A nanobody against bacterial 3-dehydroquinate dehydratase

The starting design was a 112-residue nanobody modelled against the loops and short helical stretches of bacterial 3-dehydroquinate dehydratase, an enzyme of the shikimate pathway. All structures and outcomes here came from prediction, and no binding was measured in an experiment.

Target sequence: MKRIVIINGPNLDRLGIREPSIYGDQTLTDLENLLTEEAEDLGVQVQFYQSNHEGFIIDEIGEYADSEVFGLIINPGALTHTSLALHDALAGCDLPTIEVHISNIYRREEIRKHSLTAPACIGVISGLGFDGYVAALRHLSKLD

Starting design: EVQLVESGGGLVQAGGSLRLSCVASGINFSAAAMAWYRQPPGNERDWVATIIEGLIDYADSVKGRFTVSRDNAKNTLYLQMNSLEPEDTATYYCWDMDLDIWGQGTLVTVSS

Predicted starting complex, target first:
Amino acid sequence: MKRIVIINGPNLDRLGIREPSIYGDQTLTDLENLLTEEAEDLGVQVQFYQSNHEGFIIDEIGEYADSEVFGLIINPGALTHTSLALHDALAGCDLPTIEVHISNIYRREEIRKHSLTAPACIGVISGLGFDGYVAALRHLSKLD
Amino acid sequence: EVQLVESGGGLVQAGGSLRLSCVASGINFSAAAMAWYRQPPGNERDWVATIIEGLIDYADSVKGRFTVSRDNAKNTLYLQMNSLEPEDTATYYCWDMDLDIWGQGTLVTVSS
Repeated sequence: MKRIVIINGPNLDRLGIREPSIYGDQTLTDLENLLTEEAEDLGVQVQFYQSNHEGFIIDEIGEYADSEVFGLIINPGALTHTSLALHDALAGCDLPTIEVHISNIYRREEIRKHSLTAPACIGVISGLGFDGYVAALRHLSKLD
Repeated sequence: EVQLVESGGGLVQAGGSLRLSCVASGINFSAAAMAWYRQPPGNERDWVATIIEGLIDYADSVKGRFTVSRDNAKNTLYLQMNSLEPEDTATYYCWDMDLDIWGQGTLVTVSS
């Protein structure tokens, strides 16, 4: 059974912890529950990791590279635009990786159009909310 | 609870200056990707400026007049607006890009 790890970067533990009347109430736990249900339907295992710290994420990727993990789904948060070290960790782990963003990083902001981590990934899904994670999970479940 | 609260808006004459603040709570602010947007009356939200750590970018319409900065000790994002024009009249919002959350906005009115 394929084991797929979903990594969420800085501040993504704070999803849905805001004024509910203005924004939806989908939390990181809601995402994890959604992906667990999808994984059951797909016949894969999921594992979740979140950290606000670049070094902890890099260390975890190194552990996954030495384990039976099949692939990664990563939302790097702000590290997307700043972390060559995260890029190198992803490139060095040799696991198929899909980068995901909740918001569309390719809108008007020029500096958001440069993902330092995307070149280490097999694909990028941006701007589809939690559905982006679901799509990434489905793709990895079919990959040989 | 995650909150973004803008302040500092008001009425100002053309050529004047204002400094907007956005206080962020409930997040690791130093690690946040933050932006300013504005919504002119009857129009869509337009991007103004983005700051991600030391990376800063501005919309062409505000370059040289507006400056974004942050004070990590105060969890505060700033927008210094100089040489204001009537076309700068809008509600100004701060935005946490990765969480996709917005503040309530602060109204800036620039009179001729």

Residues are numbered sequentially along each chain, not by an antibody scheme. The binder's CDR3 lay across the site, with L99 against the target's N11, L12, R14 and L15, D98 hydrogen bonded to the backbone of target A78, and M97 next to target S103 and R112. In CDR1, the backbone of G26 and N28 bonded to target R14 and N11, respectively. CDR2 covered the helical residues H81, T82 and I111, while framework W47 rested on target R108 and E109. Each mutant was made from the best design so far and compared with it.

The first mutant combined A to D at position 33 with L to I at position 99, and it was inferior by the score. Binder A33, in CDR1, had only grazed target A78, whereas L99 had been nestled among target N11, L12, R14 and L15. The mutant could not be placed with confidence. A charge near the interface or a branch closer to the backbone might each have fitted poorly, but their effects could not be separated.

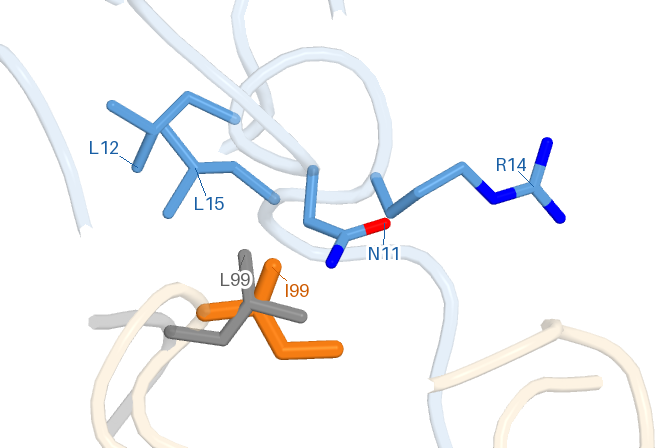
L to I at position 99, laid onto the earlier design's pose beside target N11, L12, R14 and L15, with the old side chain gray, the new one orange and target residues blue. Only one of the repeated predictions is pictured each time, with dashes for its possible hydrogen bonds; the text counts only contacts that most of the models share.

Pairing G to S at position 26 with I to P at position 101 was predicted to destabilize the complex. Binder G26 had bonded through its backbone to target R14, and I101, in CDR3, had leaned on target R18 and Y23. No reliable pose emerged. Both edits restrict the backbone, so either could have altered the shape of its loop.

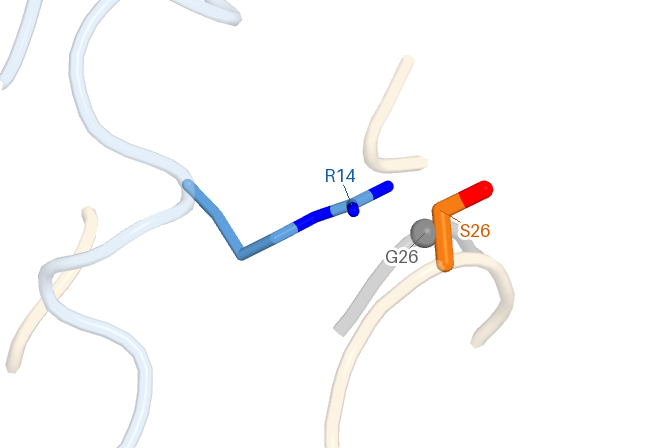
G to S at position 26, shown with target R14.

With I to T at position 27, the modelled interface deteriorated sharply. This CDR1 isoleucine had made only light contact with target N11 and R14, yet the threonine version had no dependable placement. So little contact hardly explains the loss. The isoleucine may have supported the loop itself, holding its neighbours G26 and N28 in position for their hydrogen bonds.

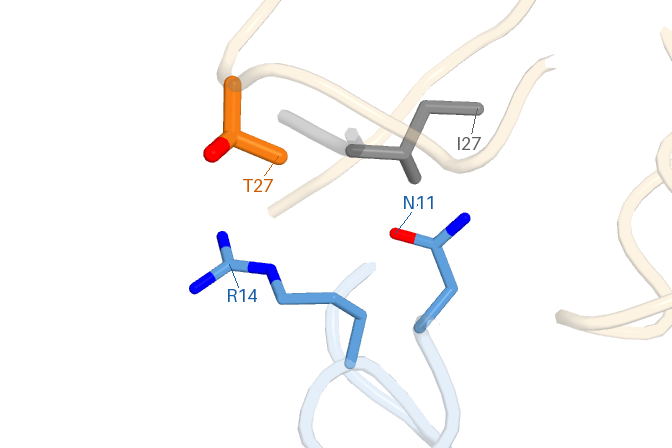
I to T at position 27, laid onto the earlier design's pose near target N11 and R14.

M to P at position 97 was predicted to stabilize the complex, and this mutant became the best design so far. Like the methionine, the proline made a backbone hydrogen bond to target S103 and lay against target R112. Elsewhere, binder E1 came up against target E19, a meeting of like charges that seems unlikely to have helped. Since the local contacts were unchanged, the benefit may have come from the proline ring stiffening CDR3 in a shape that already suited the site.

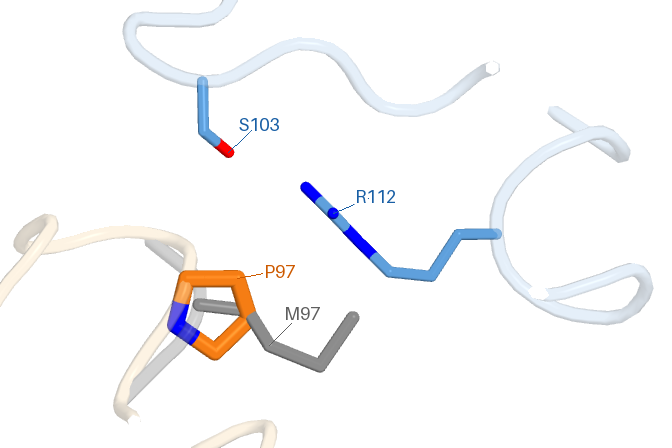
M to P at position 97, shown with target S103 and R112.

The mutant with D to I at position 57 was far inferior by the score. In the best design so far, this CDR2 aspartate had touched target I111 and hydrogen bonded to the backbone of target E110. With isoleucine, the binding mode became uncertain. A hydrocarbon side chain might seem a natural partner for I111, but it cannot accept a hydrogen bond, and that polar attachment probably mattered more.

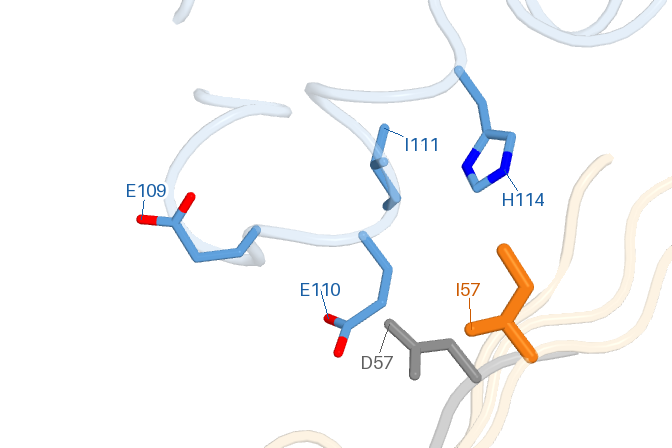
D to I at position 57, shown with target E109, E110, I111 and H114.

L to I at position 55, together with L to D at position 99, was predicted to destabilize the complex severely. Binder L55, in CDR2, had rested on target I111, and L99 still sat among target N11, L12, R14 and L15. The prediction gave no trustworthy arrangement for the mutant. Placing a carboxylate against the target's leucines looks the more costly edit, even with R14 nearby, although this pair did not isolate it.

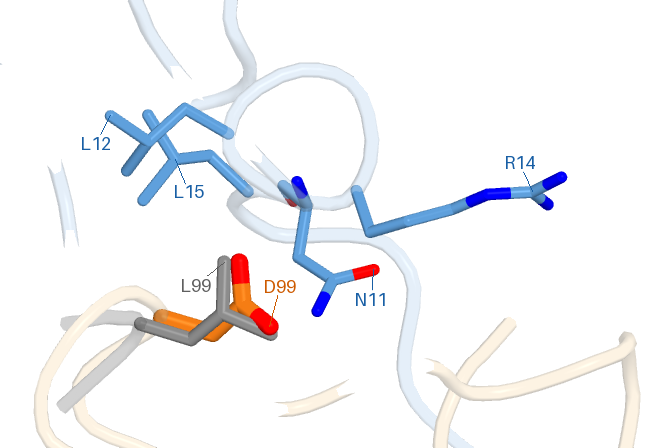
L to D at position 99, laid onto the earlier design's pose among target N11, L12, R14 and L15.

The modelled interface deteriorated with N to T at position 28. The threonine kept the asparagine's backbone hydrogen bond to target N11, and it also touched and hydrogen bonded to target N52. Further away, binder I52 reached target T82, P97 reached target R108, and D98 formed a salt bridge with R108. These gains do not explain the result. Threonine may have suited the CDR1 backbone less well, and added contacts were evidently no guarantee of a better design.

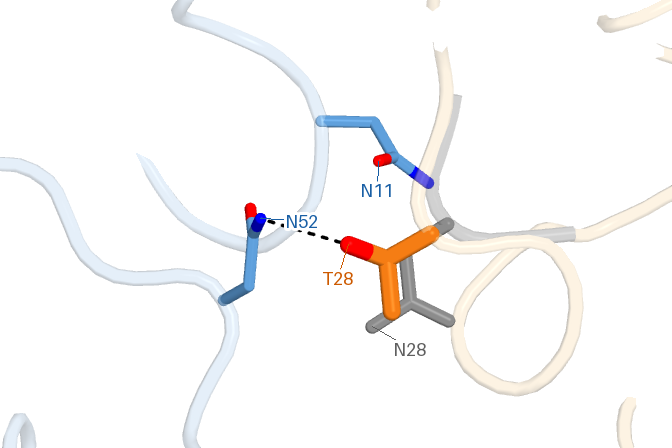
N to T at position 28, shown with target N11 and N52.

A mutant carrying I to V at position 27 and D to T at position 98 scored as greatly inferior. Binder I27 had by then been lying against target N11 and R14, while D98 had touched target G77 and bonded to the backbone of A78. No pose could be assigned confidently. Valine shortened one side chain and threonine removed the other's carboxylate, and either change could have been responsible.

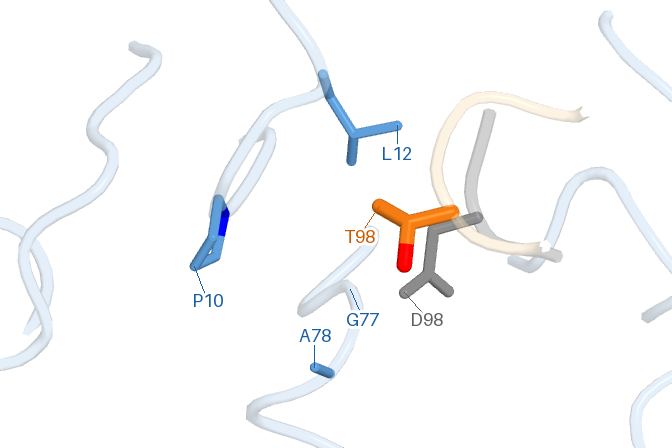
D to T at position 98, laid onto the earlier design's pose near target P10, L12, G77 and A78.

I to H at position 27 was predicted to destabilize the complex greatly. The isoleucine's contacts with target N11 and R14 gave way to an unresolved binding mode. Both a small polar residue and a larger polar ring had now fared badly here as single edits. Together with the valine mutant, that suggested a need for isoleucine's nonpolar bulk and shape.

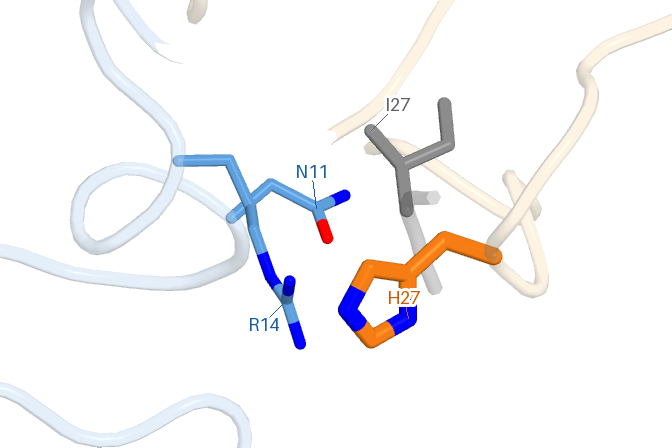
I to H at position 27, laid onto the earlier design's pose near target N11 and R14.

A to L at position 31 improved the modelled interface greatly and was carried forward. The CDR1 alanine had touched only target P10, and the leucine kept that contact while extending to target N52. Binder D57 also gained a hydrogen bond to the backbone of target I111, while L99 lost contact with target N11. The longer side chain probably filled spare room beside the nonpolar proline ring, and the distant changes suggest that the binder settled a little differently.

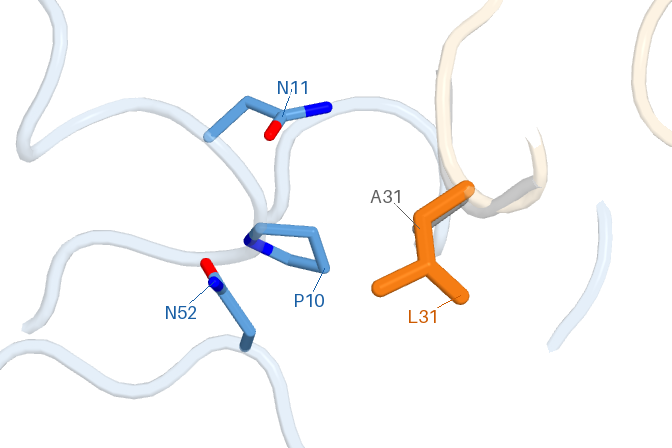
A to L at position 31, shown with target P10, N11 and N52.

D to R at position 98 was far inferior by the score. Besides its contacts with target G77 and the A78 backbone, the aspartate had been forming a salt bridge with target R112 in the best design so far. The arginine mutant found no convincing pose. Reversing the charge would have removed a hydrogen bond acceptor and put a long positive side chain near R112, which plausibly accounts for the loss.

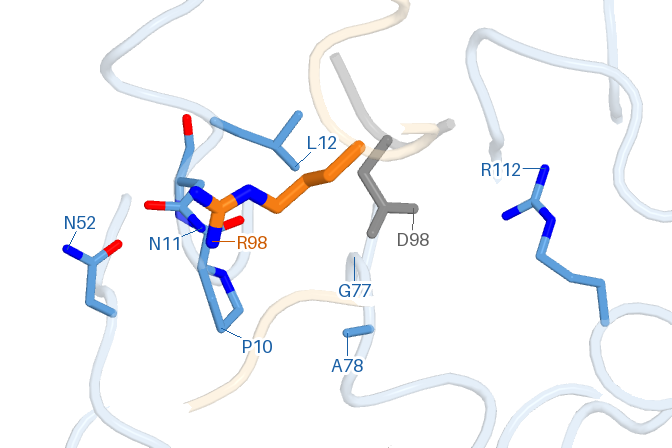
D to R at position 98, laid onto the earlier design's pose near target P10, N11, L12, N52, G77, A78 and R112.

For G to I at position 26, the prediction was a destabilized complex. The backbone hydrogen bond to target R14 survived and the new side chain met target I17, but binder D57 lost its bond to the backbone of target I111. Glycine allows backbone angles that a branched residue resists, so the new hydrophobic contact may have come at the price of strain or a small shift of the binder.

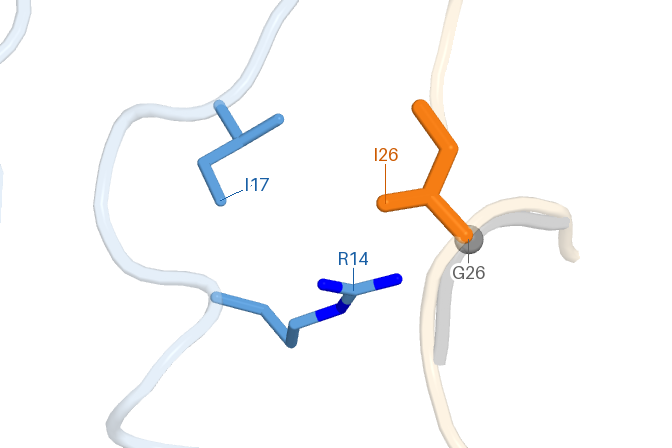
G to I at position 26, shown with target R14 and I17.

The modelled interface deteriorated badly when G to E at position 26 was combined with T to R at position 50. Binder G26 had bonded to target R14, and T50, in CDR2, had sat against target E109 and I111. The mutant's placement was unreliable. Although each new charge had an opposite charge nearby, arginine may have been too large for the threonine's space, or the loss of glycine may have been costly again.

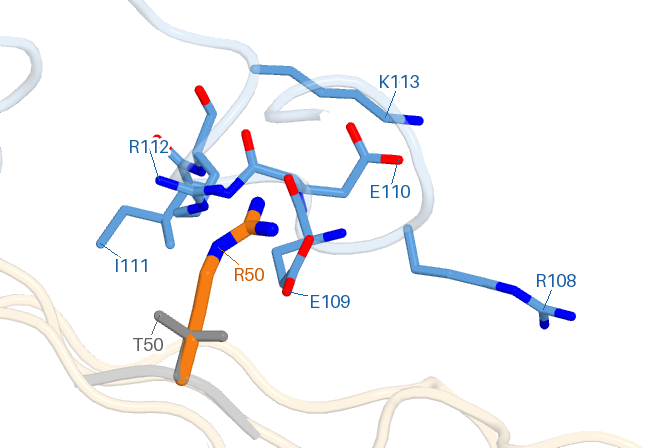
T to R at position 50, laid onto the earlier design's pose near target R108, E109, E110, I111, R112 and K113.

L to N at position 99 was predicted to destabilize the complex strongly. The leucine had been lodged against target L12, R14 and L15, and with asparagine the model no longer settled on a credible pose. The two side chains are similar in size, so this single edit pointed to a need for nonpolar character. The earlier isoleucine mutant hinted that shape mattered too, though it had carried a second edit.

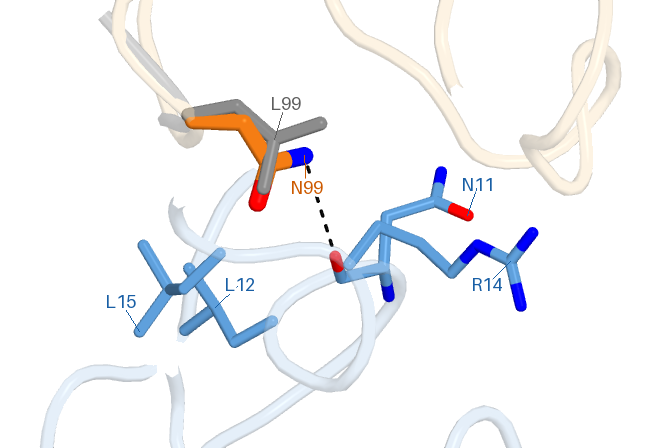
L to N at position 99, laid onto the earlier design's pose among target N11, L12, R14 and L15.

L to M at position 55 left the score essentially unchanged, and the leucine was kept. Where leucine had rested on target I111, methionine only brushed target H81. Binder T50 and I52 also lost contact with I111, and framework Y37 lost a hydrogen bond to target E109. That these losses cost so little suggests some freedom in how this edge of the interface was arranged.

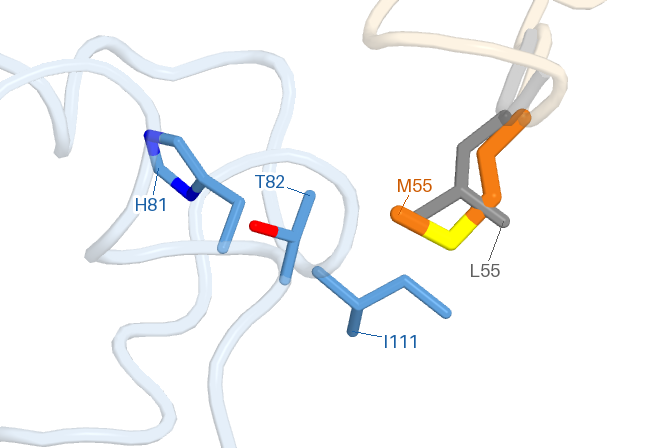
L to M at position 55, shown with target H81, T82 and I111.

The mutant with G to E at position 54 and I to R at position 101 was superior by the score, and both edits were kept. Position 54, in CDR2, had no consistent target contact before or after. Like the isoleucine, R101 lay against target R18, and it added a hydrogen bond to the backbone of target I17. Binder T50 gained contact with target R112, while E1 left target E19 and V2 lost its packing against I17. The new hydrogen bond may have outweighed the repulsion between the arginines, but neither edit was tested alone, so neither can take the credit.

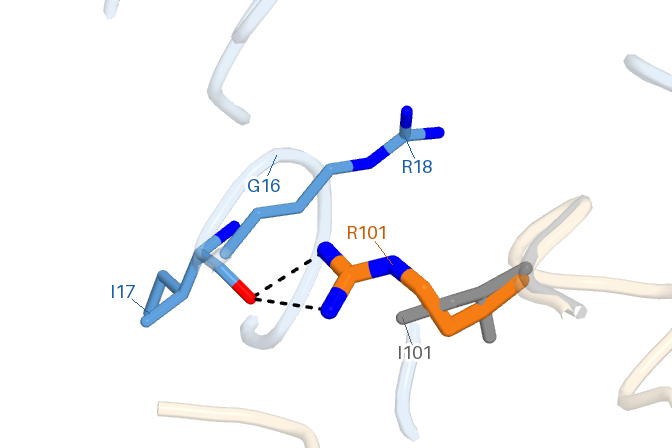
I to R at position 101, shown with target G16, I17 and R18.

That mutant was the best design overall, far superior to the start by the score and with a confidently predicted interface. It carried A to L at position 31, G to E at position 54, M to P at position 97 and I to R at position 101.

Final design: EVQLVESGGGLVQAGGSLRLSCVASGINFSLAAMAWYRQPPGNERDWVATIIEELIDYADSVKGRFTVSRDNAKNTLYLQMNSLEPEDTATYYCWDPDLDRWGQGTLVTVSS

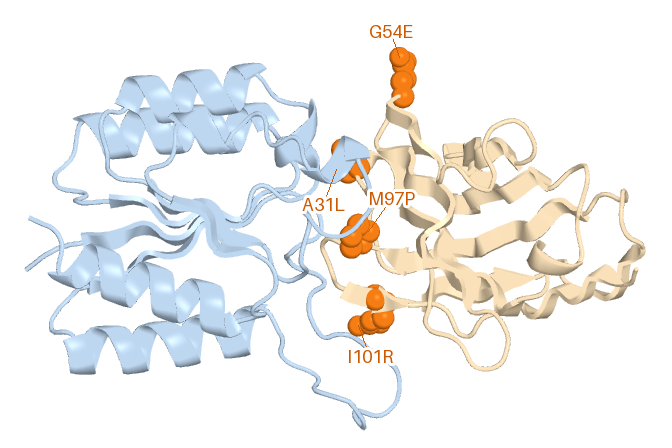
The whole final complex, with the target pale blue, the binder pale orange and the side chains that differ from the start as orange spheres.

For this target, the predictions favored nonpolar side chains along the stretch from P10 to L15: binder L31 against target P10 and N52, I27 beside target R14, and L99 against target L12, R14 and L15. They favored aspartates at binder positions 57 and 98, the first bonding to the backbone of target E110 and I111, the second to the backbone of A78 and the charge of R112. Glycine at 26, asparagine at 28 and proline at 97 were preferred where the binder bonded through its own backbone. Position 55 tolerated methionine, and arginine at 101 was favored in company with glutamate at 54. The predictions argued against polar residues at 27 or 99, against removing or reversing the charges at 57 and 98, and against adding a side chain at 26, even one that made a new contact.